# Interface replacements in a nanobody against a Por secretion sorting domain

The target is the Por secretion system C-terminal sorting domain from Chryseobacterium.

Target sequence: MGTLGTSEISNEKKKKNTINIYPNPVKDILYIKSSNEVTKAEIYDTVGRVINSMGVKENTVNVSDLPKGNYLIKLFLKDKVSVQKFIKD

Starting nanobody, numbered sequentially along the chain: QVQLVESGGGVVQTGDSLMLSCTVSGHTFSKYYLGWFRQTPRKQREFVAAIQGSRGIRIYGNSVKGRFTVSRDNAKNMVYLRMNSLKPEDTAVYFCAVVRDGDQVDFGERDMDKWGQGTQVTVSS

Predicted complex (target, then binder):
Amino acid sequence: MGTLGTSEISNEKKKKNTINIYPNPVKDILYIKSSNEVTKAEIYDTVGRVINSMGVKENTVNVSDLPKGNYLIKLFLKDKVSVQKFIKD
Amino acid sequence: QVQLVESGGGVVQTGDSLMLSCTVSGHTFSKYYLGWFRQTPRKQREFVAAIQGSRGIRIYGNSVKGRFTVSRDNAKNMVYLRMNSLKPEDTAVYFCAVVRDGDQVDFGERDMDKWGQGTQVTVSS
């Protein structure tokens, strides 16, 4: 059983990812799947400049006006902040 | 392995500034976000700020943007938190923490990979 991708992950269950964005790449609308409410989003370019800051309604973020490229999105929850990469197509 | 040693806490007065430092050991500085949380009694650790080890992108929590600045010195393996215009509600134990960089990074108490010991900051009125 000599697998090249052996992962020593005795603790994977403790770091469960409960926040997802899709689709990625995205054309117009990013959807947010989260067990906790996301109230605000900020979009950053790859050098950390804030492009947009907006409230989140119905777990969506409209990105139709963004140029194609790579971005970060910061999602605000009650007890944490989540930062995720996405590709605008 | 990453190891974290904090310094710079103390007692200050409302309106003062204070800088916290965190020595970050390990050759993989660029593989992490490095940041700061704070904790008051009977509450979970609150995210304060983080800086990306690779590119230096700064991420701030809701309550401190504009007053606090996170920074780094890669040559010295240091991460800093400059706290300006301190208020009594900033009184807390401040923790240095790291989480591996990736396509999604969460900055919650349960999401961090490693913690420092904490340093007390007390802001008197």
């Amino acid at each position: 059983m000599g697998t090249l991708g052996t992962s020593e992950i005795s603790n994977e269950k403790k770091k469960k990812n409960t926040i997802n964005i899709y689709p990625n790449p995205v054309k117009d609308i990013l959807y947010i799947k989260s067990s906790n409410e996301v109230t605000k989003a900020e979009i950053y370019d790859t050098v950390g400049r804030v492009i947009n800051s907006m409230g989140v309604k119905e777990n969506t973020v409209n990105v139709s006006d963004l140029p194609k490229g790579n971005y970060l999105i910061k999602l605000f929850l009650k007890d944490k902040v989540s930062v995720q990469k996405f590709i605008k197509d | 392995q990453v190891q974290l040693v904090e310094s710079g806490g103390g007692v200050v007065q409302t309106g003062d500034s204070l800088m916290l430092s965190c020595t970050v050991s390990g050759h993989t500085f660029s593989k992490y976000y490095l940041g700061w949380f704070r904790q008051t009694p009977r509450k979970q650790r609150e995210f304060v700020a983080a800086i990306q080890g690779s590119r230096g992108i700064r991420i701030y929590g809701n309550s401190v943007k504009g007053r606090f600045t996170v920074s780094r010195d890669n040559a010295k393996n240091m991460v800093y938190l400059r706290m300006n215009s301190l208020k009594p509600e900033d009184t807390a134990v401040y923790f240095c923490a790291v989480v591996r960089d990736g396509d999604q990074v969460d900055f919650g108490e349960r999401d961090m990979d490693k913690w420092g010991q904490g340093t007390q900051v007390t802001v008197s009125s």

Every binding outcome here is computed from the interface of a predicted structure, and nothing is measured.

## G108S and D111N

In the binder's CDR3, G108 grazes target D79 and K80, while D111 forms a salt bridge with K80. With both replaced, the variant is a poorer predicted binder than the starting design, which remains the incumbent. S108 rests against target K80, and N111 against K16. Losing the negative charge may matter, but the replacements cannot be separated.

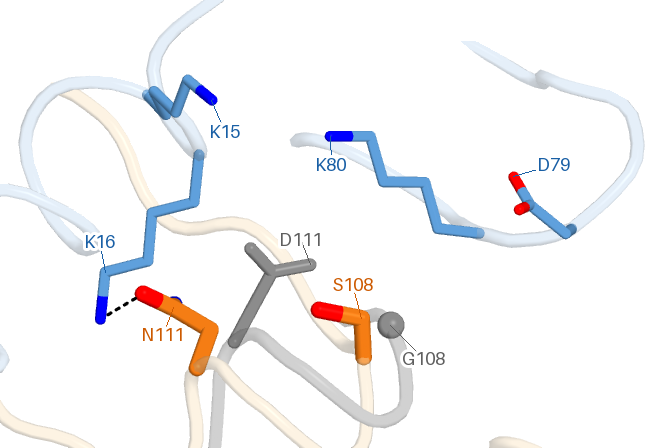
G108S and D111N near target K16, D79 and K80, with old side chains gray, new ones orange and target residues blue. The close-ups each come from a single predicted structure, whose polar contacts are dashed; the text goes by what most predictions agree on, which may be fewer bonds.

## F107W and D111L

Binder F107 pairs backbones with target V81 and lies against V81 and V83; D111 bridges to target K80. The modelled interface deteriorates sharply, leaving no reliable placement. Tryptophan may be too bulky and leucine cannot form a salt bridge, though neither is tested alone.

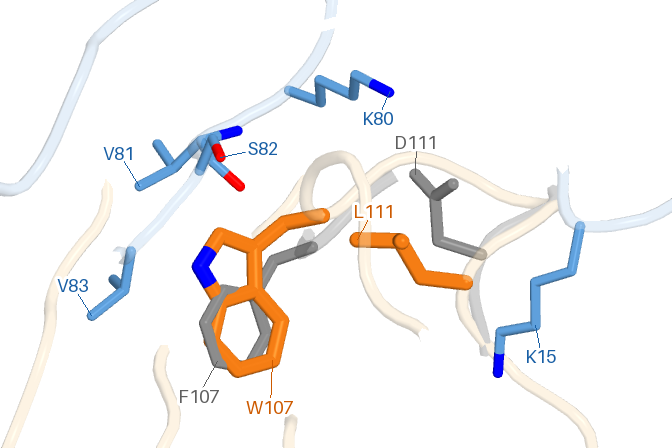
F107W and D111L near target K80, V81 and V83, with the designs superimposed.

## Q104Y

In CDR3, Q104 hydrogen-bonds to target N17 and the I19 backbone, and touches Q84. Predicted affinity is lower with tyrosine. Only the Q84 contact survives, suggesting that a rigid ring cannot reach the polar partners available to glutamine.

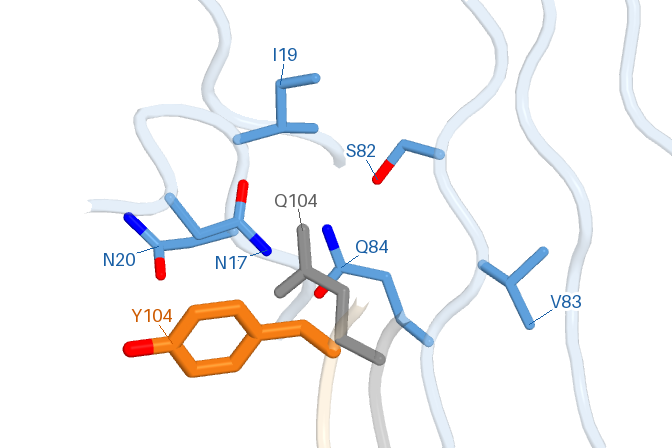
Q104Y beside target N17, I19 and Q84.

## R55L and G102H

R55, in CDR2, hydrogen-bonds to the backbone of target T46, and G102, in CDR3, brushes target K85. This variant badly underperforms in silico. L55 has no stable partner and H102 remains peripheral, although binder D101 gains a salt bridge to K85. The lost hydrogen bond or lost glycine flexibility could contribute.

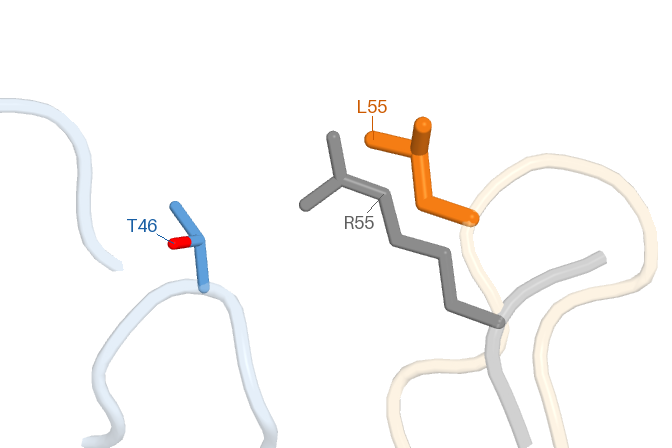
R55L beside target T46.

## G108I

Isoleucine replaces the binder glycine that skims target D79 and K80. Predicted affinity is essentially unchanged, and the incumbent stays. I108 leans on K80, while binder I57, I59 and D101 gain contacts with target Y44, K74 and K85, respectively. These gains may offset the accompanying loss of the binder's D111 salt bridge.

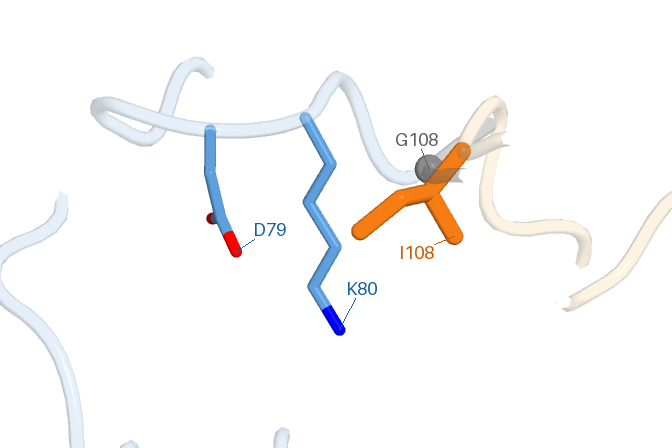
G108I beside target D79 and K80.

## R55Y

Here the binder arginine that reaches the target's T46 backbone changes alone. The variant is less likely to bind, by the model. Y55 touches T46 without the hydrogen bond, and binder Y60 loses its backbone bond to target K74. New packing by binder I57 and I59 apparently fails to compensate.

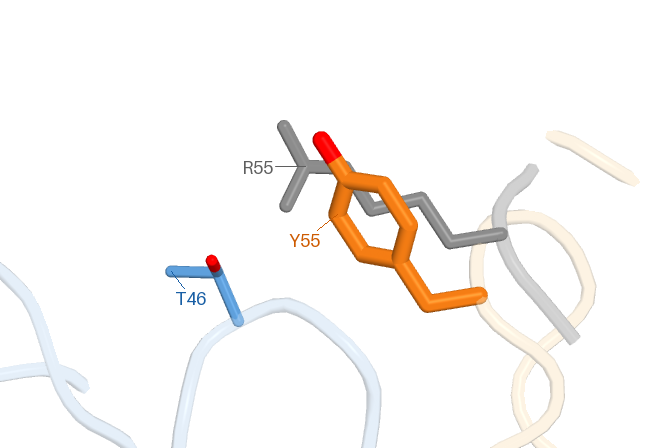
R55Y beside target T46.

## I57M and G102E

I57, in CDR2, sits against target G48 and L72, while binder G102 just reaches target K85. The modelled interface deteriorates. M57 trades G48 for target Y44, E102 finds no lasting partner, and binder Y60 loses its backbone bond despite added packing elsewhere. Methionine may seat CDR2 differently, but the glutamate could also be responsible.

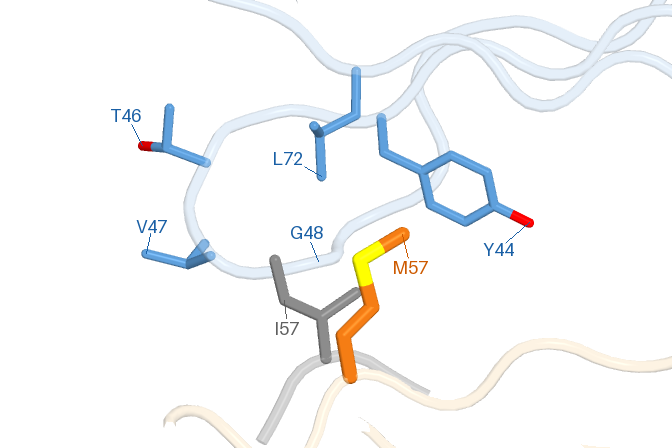
I57M among target Y44, G48 and L72.

## I57L and D113R

Binder I57 contacts target G48 and L72, whereas D113, in CDR3, has no consistent partner. The pair underperforms in silico. L57 keeps both contacts and R113 stays unengaged, but binder R55 loses its bond to target T46. Altered branching or reversed charge might act indirectly; the contacts do not settle which.

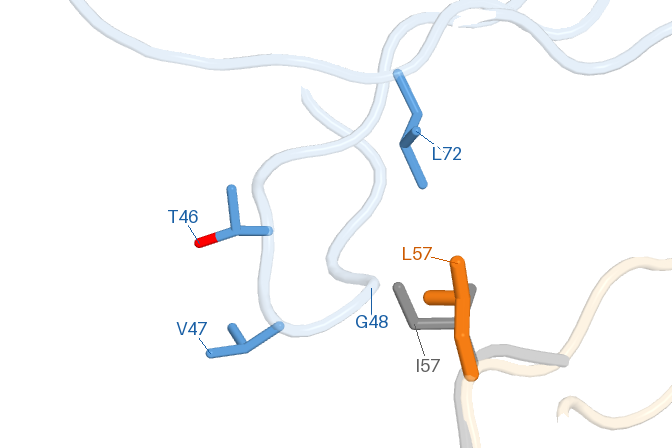
I57L beside target T46, G48 and L72.

## G108Y

An aromatic ring replaces the binder glycine bordering target D79 and K80. Predicted affinity is much lower. Y108 meets K80, but the binder shifts, loses its R55 hydrogen bond and D111 salt bridge, and brings its R110 near the likewise positive target K16. Since isoleucine is tolerated, the ring probably exceeds the available space.

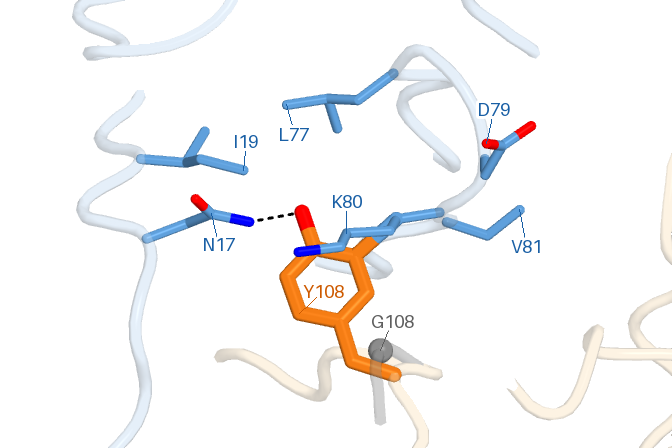
G108Y near target D79, K80 and V81.

## I57V and I59P

In CDR2, I57 covers target G48 and L72, and I59 touches target V83. The result is a poorer predicted binder. P59 retains V83, but V57 loses G48, and binder R55 gives up its hydrogen bond and approaches the positive target K85. Shorter reach, proline's constrained backbone, or both may be responsible.

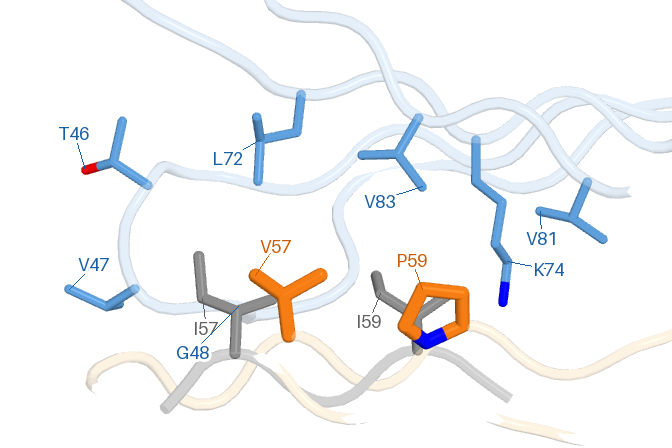
I57V and I59P near target G48, L72 and V83.

## R55S and Q104S

Serines replace binder R55, bonded to target T46, and binder Q104, which engages target N17, I19 and Q84. The modelled interface improves, and this variant becomes the incumbent. S55 makes no persistent contact, S104 hydrogen-bonds to N17 and Q84, and binder D101 bridges to target K85. A small hydroxyl group plausibly suits the polar patch around position 104, though neither serine can be credited alone. The R55 bond is evidently dispensable in this combination.

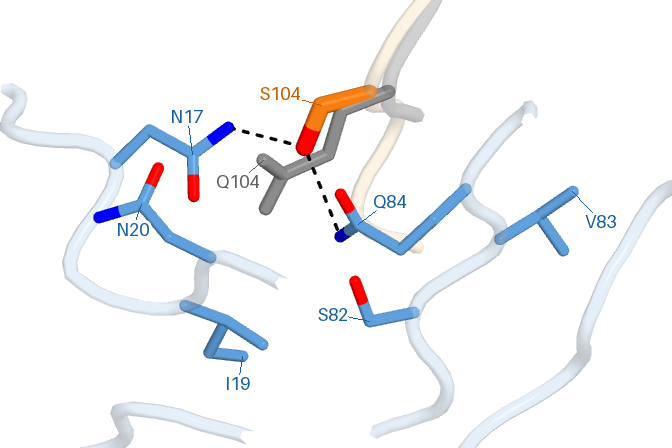
Q104S beside target N17, I19 and Q84.

## F107P

Binder F107 holds target V81 through its backbone and packs against V81 and V83. With proline, the variant is far less likely to bind, by the model, and no dependable arrangement emerges. Proline lacks both the aromatic ring and a backbone NH, so it probably disrupts packing and strand pairing together.

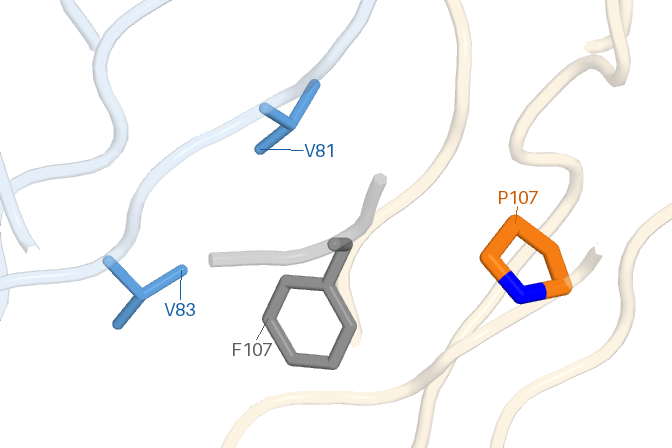
F107P near target V81 and V83, with the designs superimposed.

## V105I

V105, in CDR3, pairs backbones with target V83. Lengthening it to isoleucine lowers predicted affinity. The pairing persists, and binder K65 even gains a salt bridge to target E42. The contacts do not explain the decline, though extra bulk may fit poorly.

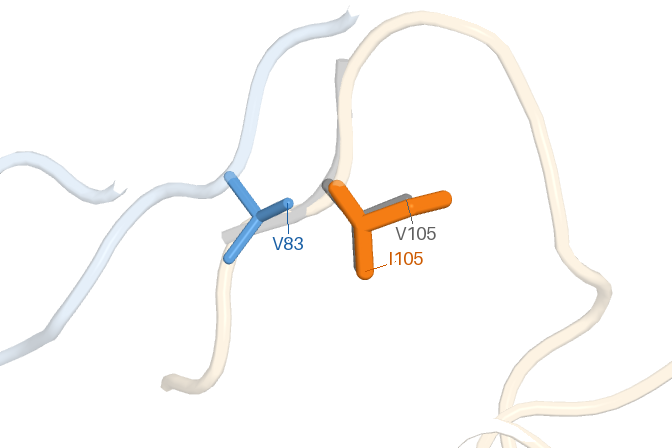
V105I beside target V83.

## V105N

The same binder valine, paired with target V83, becomes asparagine. This is a much poorer predicted binder. The backbone bond remains, but the binder moves and its S104 loses the bond to target Q84. Asparagine lacks valine's beta branch and may support an extended strand less well.

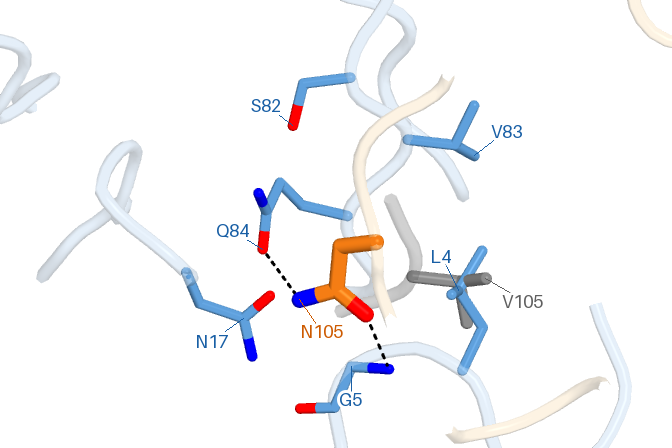
V105N near target S82, V83 and Q84.

## R110D

This replacement reverses the charge of a CDR3 residue that only brushes target K15. The variant performs about equally in silico and is not carried forward. D110 has no regular target partner, so the position probably contributes little.

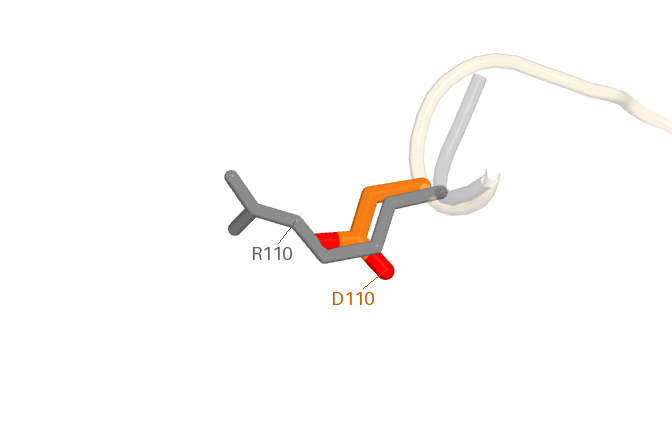
R110D, with no target residue close enough to draw.

## V105T

Threonine now replaces the binder valine paired with target V83. The variant outperforms the incumbent in silico and takes its place. The pairing holds, and binder K65 bridges to target E42. That bridge also appears with V105I, so it cannot alone explain the gain. Threonine's valine-like size and branching likely preserve the strand, but no target contact reveals what its hydroxyl adds.

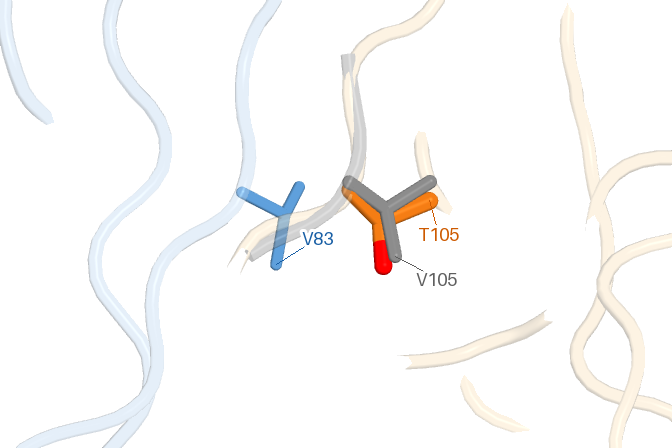
V105T beside target V83, with the designs superimposed.

## F107V

Valine replaces the binder ring lying across target V81 and V83. The modelled interface deteriorates severely. V107 keeps the backbone bond but loses the packing. The binder shifts: its F47, I59 and Y60 lose their former partners, while its Y33, R58 and I59 find new ones. The ring therefore seems to anchor the orientation in a way backbone pairing cannot.

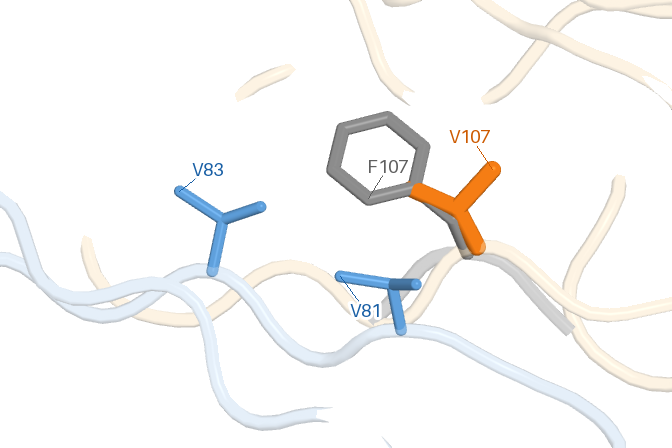
F107V beside target V81 and V83.

## The design with R55S, Q104S and V105T

The best design overall carries these three replacements. It is a far better predicted binder than the start, with a confidently modelled interface.

Final sequence: QVQLVESGGGVVQTGDSLMLSCTVSGHTFSKYYLGWFRQTPRKQREFVAAIQGSSGIRIYGNSVKGRFTVSRDNAKNMVYLRMNSLKPEDTAVYFCAVVRDGDSTDFGERDMDKWGQGTQVTVSS

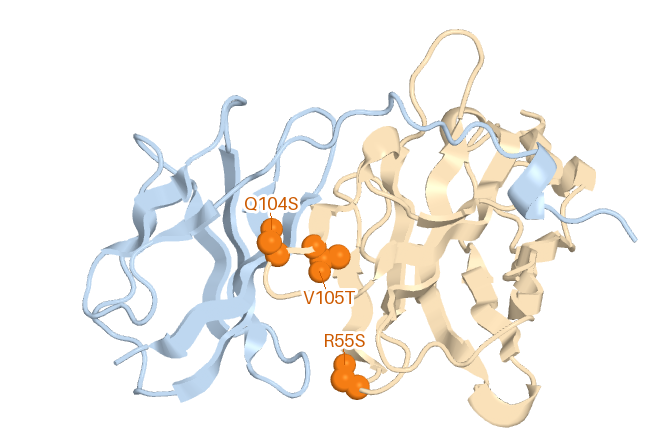
The final complex, with the target pale blue, the binder pale orange, and the R55S, Q104S and V105T side chains as orange spheres.

## What this target wants from a binder

The predictions favor a CDR3 that runs along the target's V81–K85 strand, with binder D103, T105 and F107 pairing backbones with K85, V83 and V81. Phenylalanine is preferred at 107, where every variant fares far worse. Position 105 favors a small, beta-branched side chain, with threonine the best tried, and 104 appears to suit a hydrogen-bonding residue such as serine.

Around this strand, the favored design keeps hydrophobic F47, I57 and I59 against target V81, L72 and V83, with framework Y60 and N62 meeting target K74 and F76. Charges are complementary: binder D106 and D111 pair with target K80, binder D101 with target K85, and binder K65 with target E42.

The predictions argue against tyrosine at binder positions 55, 104 and 108, isoleucine or asparagine at 105, and proline or valine at 107. They also favor retaining binder I57, I59 and D111, although that evidence comes only from paired replacements.